Q: The target is an FCP1 homology domain-containing protein from the Parcubacteria group.

Target sequence: MKFKCVALDFDDCLAHHNDDYTGLFDIFIKQGFSESVVRGAYEETHARGGFSFDNFIDVLKNKGEIGENTEELKKKFDEWVSLSLLLYPDVKDFLVQVKLLKIPVAIVTFGDSEHQKEKVLSTGVLYDYLYVIPRKGEKFTVLEELMADYGAPIAFVDDKPEELDNVREHFTADEVKLFRIIRPRGRHIEAKPRFEYPKIENLTEILSQ

Starting minibinder sequence: MEKVKKTVEDKDTGIIVDGTLMKKQDLDGEYYAFIIEEYKVAVYAKDEEEVKKLALELVKELKK

Co-folded model of the target and the binder:
Amino acid sequence: MKFKCVALDFDDCLAHHNDDYTGLFDIFIKQGFSESVVRGAYEETHARGGFSFDNFIDVLKNKGEIGENTEELKKKFDEWVSLSLLLYPDVKDFLVQVKLLKIPVAIVTFGDSEHQKEKVLSTGVLYDYLYVIPRKGEKFTVLEELMADYGAPIAFVDDKPEELDNVREHFTADEVKLFRIIRPRGRHIEAKPRFEYPKIENLTEILSQ
Amino acid sequence: MEKVKKTVEDKDTGIIVDGTLMKKQDLDGEYYAFIIEEYKVAVYAKDEEEVKKLALELVKELKK
């Protein structure tokens, strides 16, 4: 089967922070914050609808004084992202194979627009399109656009069952082929989908279907 | 990490590849990336001469 386009999630699909965020937290522990306060601020920032450096600093300032200026902290944050946010081992070879097949690649990710773009840039991953979706469950709108441009079938790969379930409700199996990617230490391994999806552990598996 | 614009030529075919060569160091180690903006793809190797060779071979296939 030859896809007209491949639409890929980013977090826990293409890339992950391989230090479990310890480098991020250490930046602020060294400022004098307790680990519990820093971890709590991280969770609070994420719960407010998306993590960004600026949002995280705003939450932390409500919990204590930050001695180092924000410009220096941003440099340390960017260095941590660059060092720790790594592509999964299969991604590089997969993207070369897809390019050789002349299949367009779209990254379709949920989150804060600037933060997600900075993350994608830091990994050096290349793509034909990048879509940052500000609300959960709206990735189907991107797939409608891709289908209008390229036709069917489109491959859609995501680690999160809720996103797969949503897309499943908007398209037929002939329009969109859905794949659940299972990544080491993925946040959604134990989540239960409403529908059955092929489970893959390596992106290249979609090309052998 | 330092980015350098490079042009690589296959003298037998005359194929020219323009791209960005990067030497990267991360938690997985050291390697080279050659980014081919025209085709929106990158190739990787532990050796600079090998990554340039891979870039040429990839572009040759993409031009077919």

A: All structures and effects on binding discussed here are predicted by computation, not measured.

Q: The first round is Y31L, in the binder's third strand. What happens?

A: It is expected to reduce affinity greatly. Binder Y31 only grazes target K92, yet with leucine there the binder cannot be placed reliably on the target. So light a contact does not explain the loss. The starting design stays.

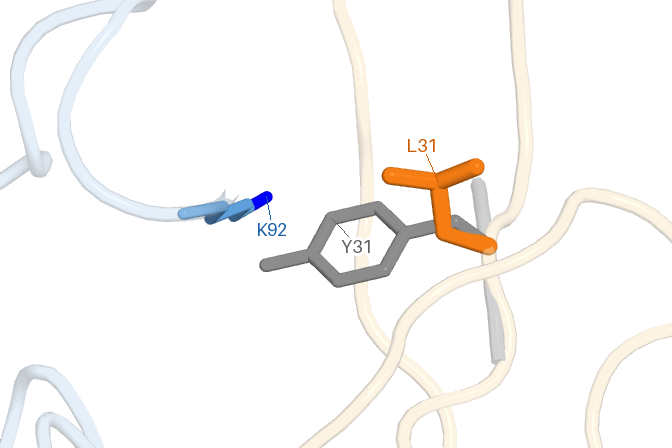
Y31L near target K92, with the variant laid onto the earlier pose; close-ups show the old side chain in gray, the new in orange and target residues in blue. These views use one predicted model apiece and draw its polar contacts as dashes; the text counts only contacts that most of the models share.

Q: What about K24R/I35V, in the second and third strands?

A: This pair is expected to enhance affinity, and it becomes the best design so far. Binder K24 brushes target S122 and T123, whereas R24 hydrogen-bonds to the T123 backbone. The smaller V35 eases away from target L126. Elsewhere, binder D26 and L27 gain packing against target L87, and binder Y44 against target V96. Arginine's reach may help, but this round cannot separate the mutations.

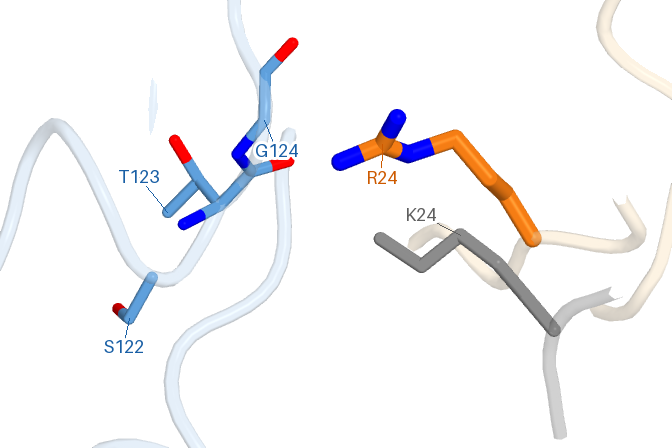
K24R beside target S122, T123 and G124.

Q: How does R24K/L27A fare on that design?

A: It is expected to reduce affinity and is dropped. Lysine loses the hydrogen bond to target T123. In the binder's loop, L27 nestles against target N18, L86, L87 and Y88, with a backbone-to-backbone hydrogen bond to L87; alanine keeps no lasting contact. Binder Q25, D26 and D28 lose packing too, although V41 gains some against target V96. Either mutation could contribute.

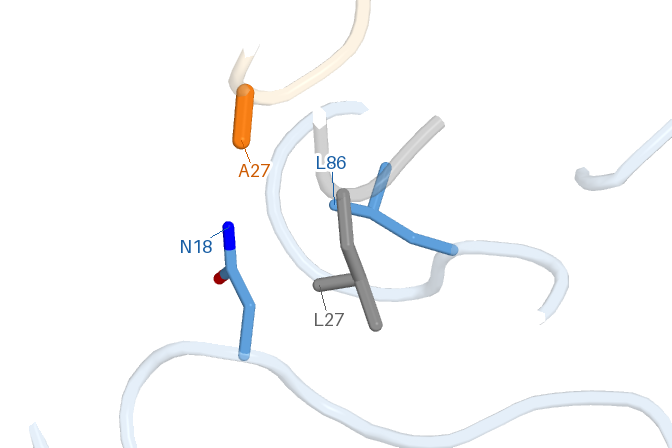
L27A with target N18 and L86, the old binder laid onto the new pose.

Q: And L27F by itself?

A: Reduced affinity is expected, so leucine stays. Phenylalanine still meets target N18, L86 and Y88 and adds H16 and P89, but gives up both packing and the backbone hydrogen bond with L87. Binder D26 also loses its packing there. The larger ring may keep the two backbones from pairing.

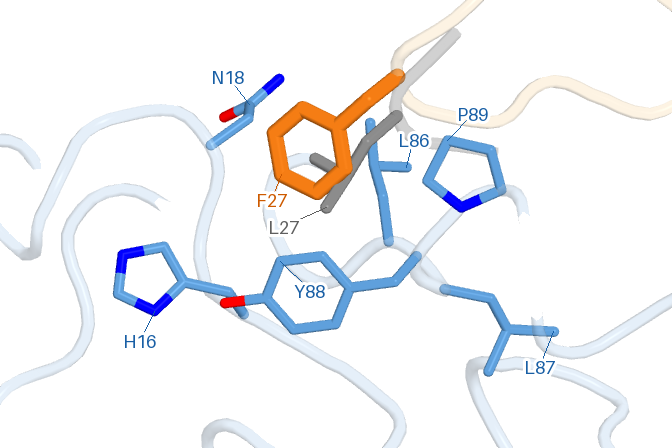
L27F among target H16, N18 and L86 through P89.

Q: What does L27T do?

A: Threonine is also expected to reduce affinity and is not kept. It holds no steady contact where leucine sits against the target, and binder Q25, D26 and D28 lose their packing against target L86, L87 and P89, respectively. A short, polar side chain seems unable to anchor this loop.

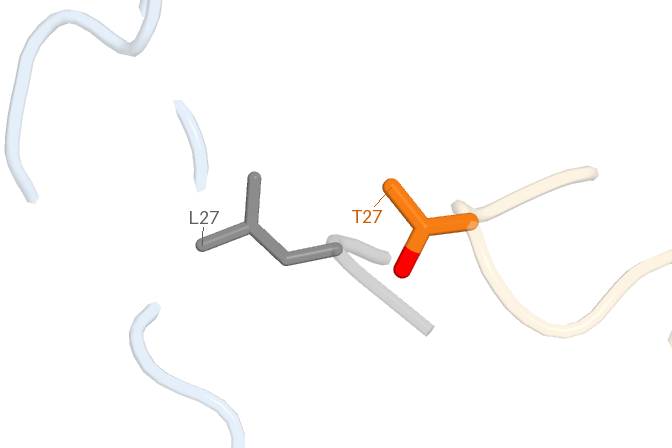
L27T, with the old binder laid onto the new pose.

Q: How about L27I/K40L, which also alters the fourth strand?

A: Together they are expected to reduce affinity, and neither is retained. Binder I27 merely skims target L86, and its neighbors again lose their packing, while binder V41 and L58 gain contact with target V96. Either residue at binder position 40 lightly touches target K99, L126, Y127 and D128. The contacts suggest that isoleucine's branching suits the loop poorly, though K40L may share the blame.

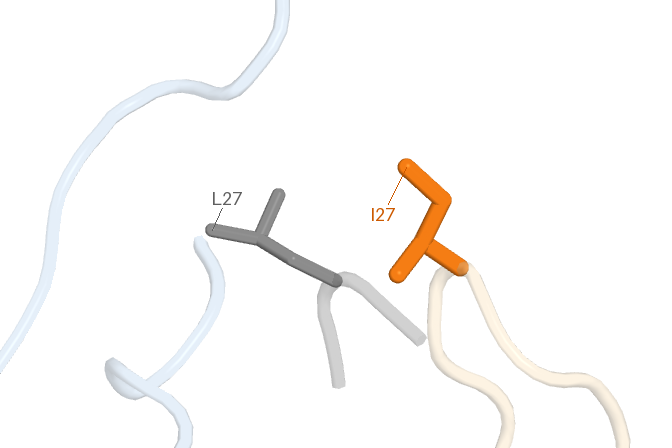
L27I, with the old binder superimposed on the new pose.

Q: What comes of L62S, in the binder's helix?

A: A large reduction in affinity is expected, so L62 remains. Leucine lies against target K99 and makes a backbone hydrogen bond to target K102. Serine has no persistent contact, and the backbone hydrogen bond from binder Y39 to target K99 disappears too. Lysine's long carbon chain offers a nonpolar surface, and leucine resting on it may steady the surrounding bonds.

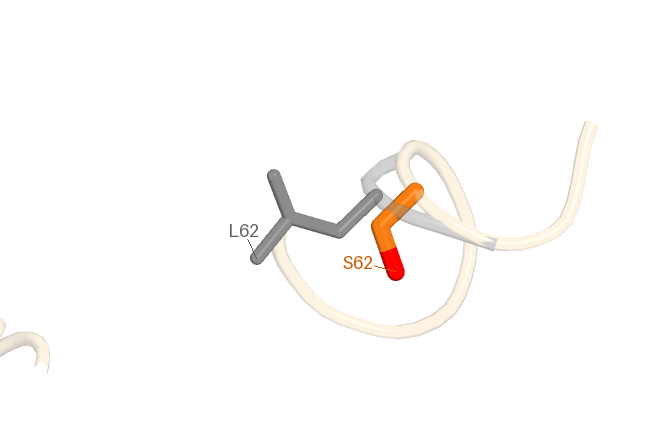
L62S, with the old binder laid onto the new pose.

Q: And A33Q, in the third strand?

A: This mutation is expected to enhance affinity and joins the best design so far. Alanine makes no steady contact, while glutamine hydrogen-bonds to the backbone of target G124. Glycine leaves its backbone relatively accessible, and glutamine's amide probably benefits from being able to reach it.

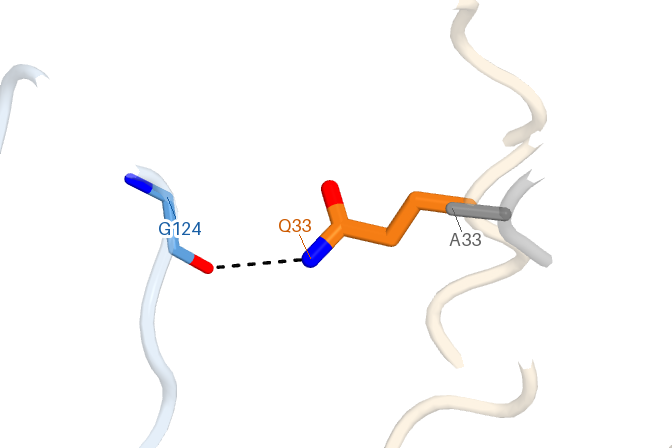
A33Q beside target G124.

Q: From there, what does L27A/Q33H give?

A: It is expected to reduce affinity sharply, so L27 and Q33 stay. The pair removes both the leucine seated around target L87 and the glutamine bonded to target G124. No dependable binding arrangement emerges, so the new contacts are unknown, and the loss cannot be assigned to either mutation alone.

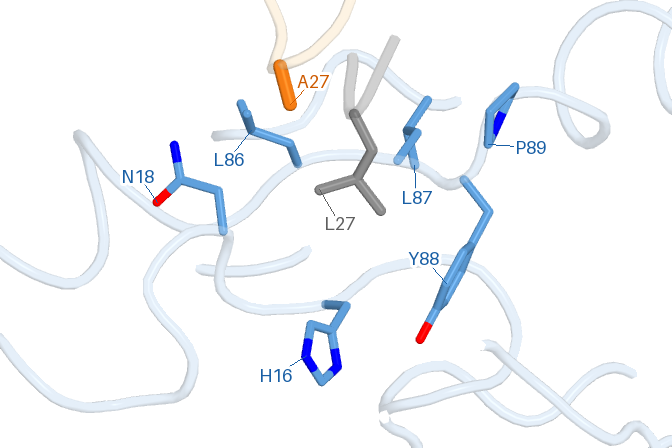
L27A near target H16, N18 and L86 through P89, with the variant laid onto the earlier pose.

Q: What happens with L27E?

A: Glutamate is expected to reduce affinity and is set aside. Of leucine's contacts it retains only packing against target L86. Binder Q25, D26 and D28 lose their packing, although L58 gains some against target V96. A charged group appears to be a poor substitute on this largely nonpolar patch.

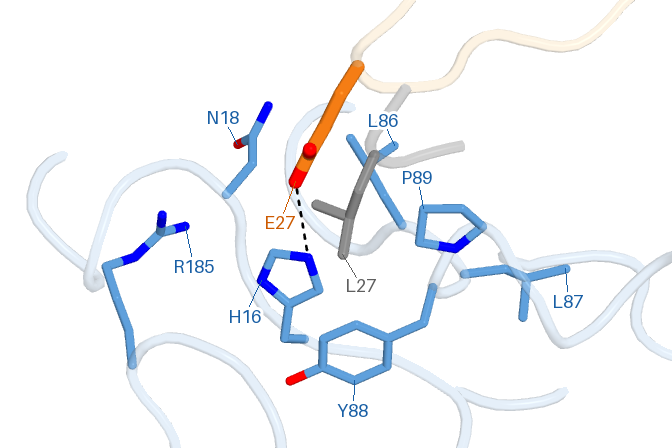
L27E with target H16, N18, L86 through P89 and R185.

Q: And R24K on its own?

A: The reversal is expected to reduce affinity, so arginine stays. Binder R24 now hydrogen-bonds to the backbones of target S122 and T123, while lysine only brushes T123 and G124. This isolates a benefit from arginine. Since both residues are positive, the advantage likely comes from its longer reach and broad hydrogen-bonding tip.

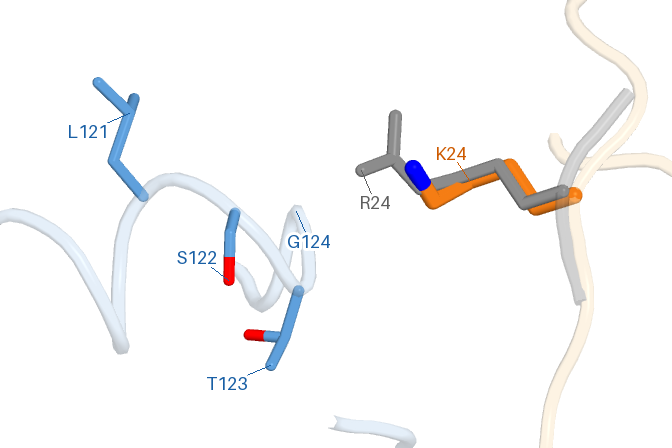
R24K beside target L121, S122, T123 and G124.

Q: How does D26T, in the binder's loop, turn out?

A: It is expected to enhance affinity greatly, and it becomes the best design so far. Aspartate rests against target L87 and forms a salt bridge with target K92; threonine only lightly touches those residues and L86. However, binder D28 now forms a salt bridge with K92. Binder R24 gains packing against target T123, and binder V41 replaces Y44 against target V96. The benefit may therefore be indirect, with threonine letting its neighbors settle more favorably.

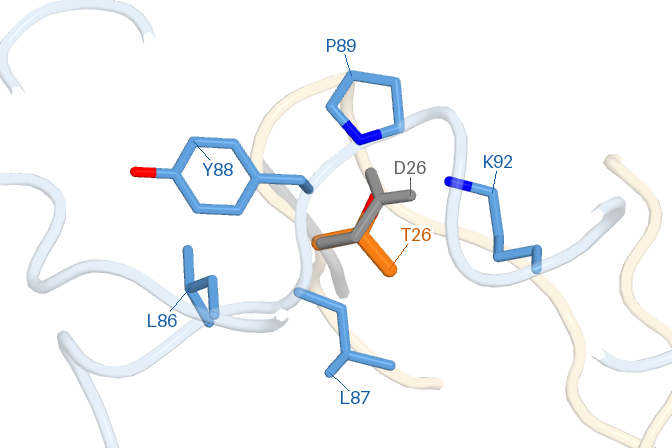
D26T with target L86 through P89 and K92.

Q: What about T26A on that design?

A: Alanine is expected to reduce affinity substantially, so T26 is kept. Both residues make only glancing contact with target L86, L87 and K92. Farther away, binder R24 loses its hydrogen bond and packing with target T123, and binder Y44 replaces V41 against target V96. Threonine may help shape the loop, since its own contacts do not explain the difference.

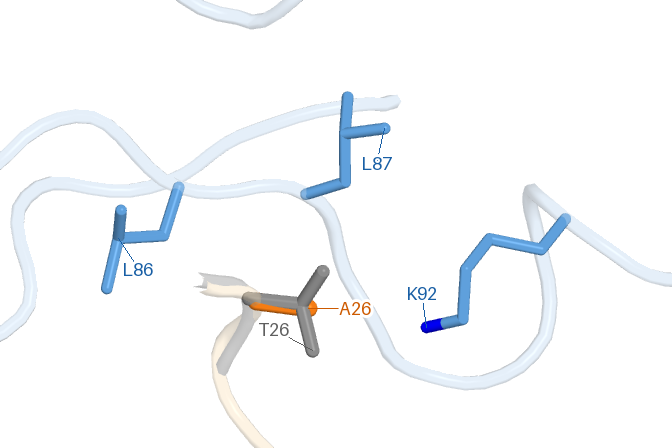
T26A near target L86, L87 and K92.

Q: What does A42G do in the fourth strand?

A: A steep drop in affinity is expected, and alanine stays. Either residue just grazes target V96 and L126, but with glycine the binder shifts. Its R24 loses contacts with target T123 and G124 and bonds to the backbones of target S82 and L85, while binder T26 settles against target L86. Glycine's flexibility may loosen the strand that positions the binder.

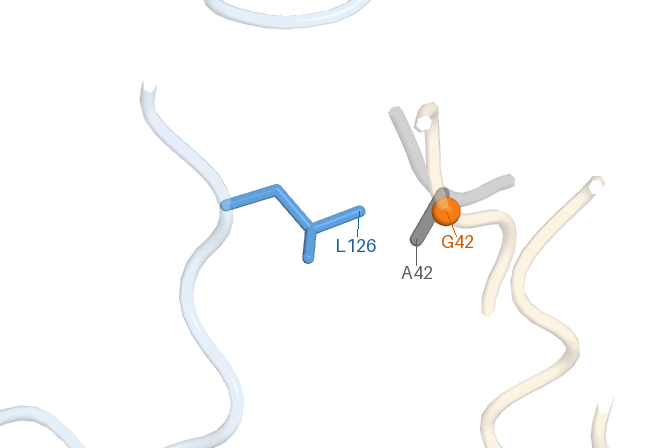
A42G beside target L126.

Q: And Y44V, along the same strand?

A: It is expected to reduce affinity greatly and is discarded. Binder Y44 lies against target K92, and with valine the binder's placement becomes uncertain. An aromatic ring offers a broad face to a lysine side chain, which valine is probably too small to replace.

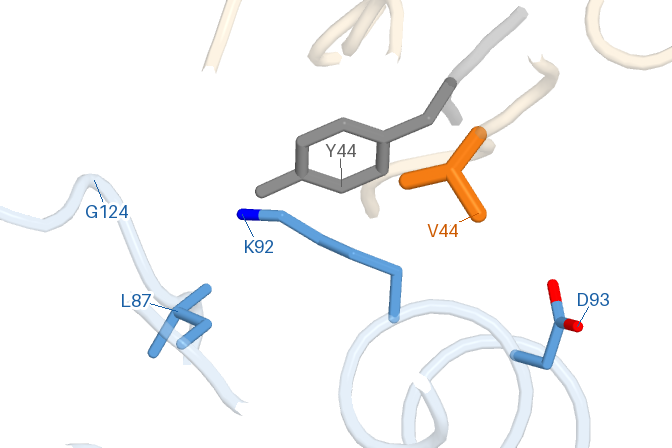
Y44V with target L87, K92, D93 and G124.

Q: How does A42I compare with the best design so far?

A: Much lower affinity is expected, so A42 remains. Alanine sits at the edge of contact with target V96 and L126, while isoleucine yields no trustworthy complex. Taken with the glycine result, this suggests a position that needs alanine's backbone restraint but has little room for bulk.

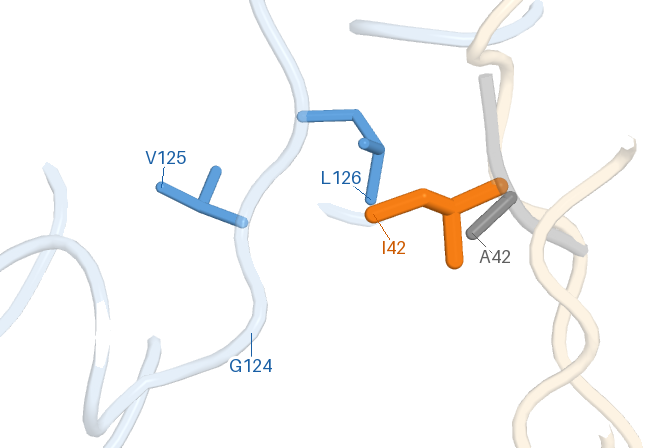
A42I near target G124, V125 and L126, with the variant laid onto the earlier pose.

Q: What about R24E/Y44M?

A: The pair is expected to reduce affinity severely and is not adopted. No reliable placement is found. Glutamate cannot donate the hydrogen bonds that binder R24 makes to target S122 and T123, and methionine lacks the ring that binder Y44 sets against target K92. Both are plausible causes, and their shares are unresolved.

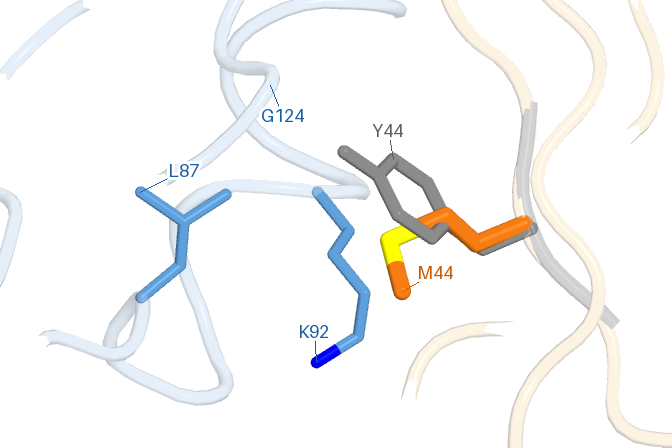
Y44M near target L87, K92 and G124, with the variant laid onto the earlier pose.

Q: Which design is best overall?

A: The one carrying K24R/D26T/A33Q/I35V. It is expected to have far higher affinity than the start, and its interface is predicted with confidence.

Final sequence: MEKVKKTVEDKDTGIIVDGTLMKRQTLDGEYYQFVIEEYKVAVYAKDEEEVKKLALELVKELKK

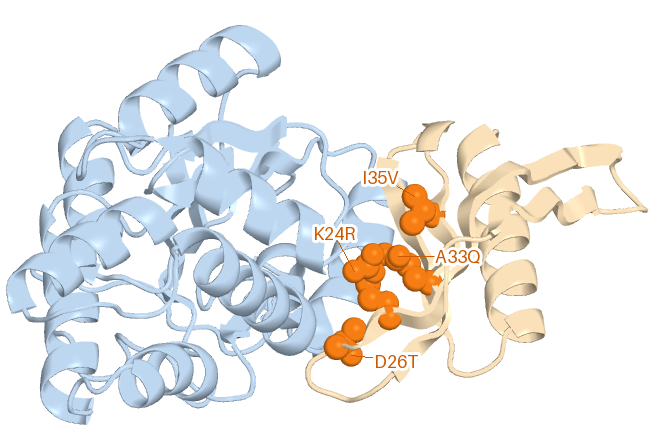
The whole final complex, with the target pale blue, the binder pale orange and side chains that differ from the start as orange spheres.

Q: What does this target want from a binder?

A: The predictions favor leucine at binder position 27, fitted against target N18 and L86 through Y88, with its backbone paired to L87. Beside it they favor threonine at 26, in a loop whose D28 forms a salt bridge with target K92. They also favor long hydrogen-bond donors, binder R24 and Q33, facing the target backbone from S122 to G124, and tyrosines at binder positions 31 and 44 against target K92.

Along the target's helix, they favor binder L62 against K99 and L100. Binder V41 and L58 add nonpolar contact with target V96, though neither is varied, and the separate contribution of I35V is unknown.

The predictions disfavor replacing binder L27 even with other hydrophobic residues, shrinking T26 to alanine, swapping R24 for lysine or L62 for serine, and trading Y31 or Y44 for a smaller aliphatic side chain. At binder position 42 they favor alanine over both flexible glycine and bulky isoleucine, despite its slight contact with the target.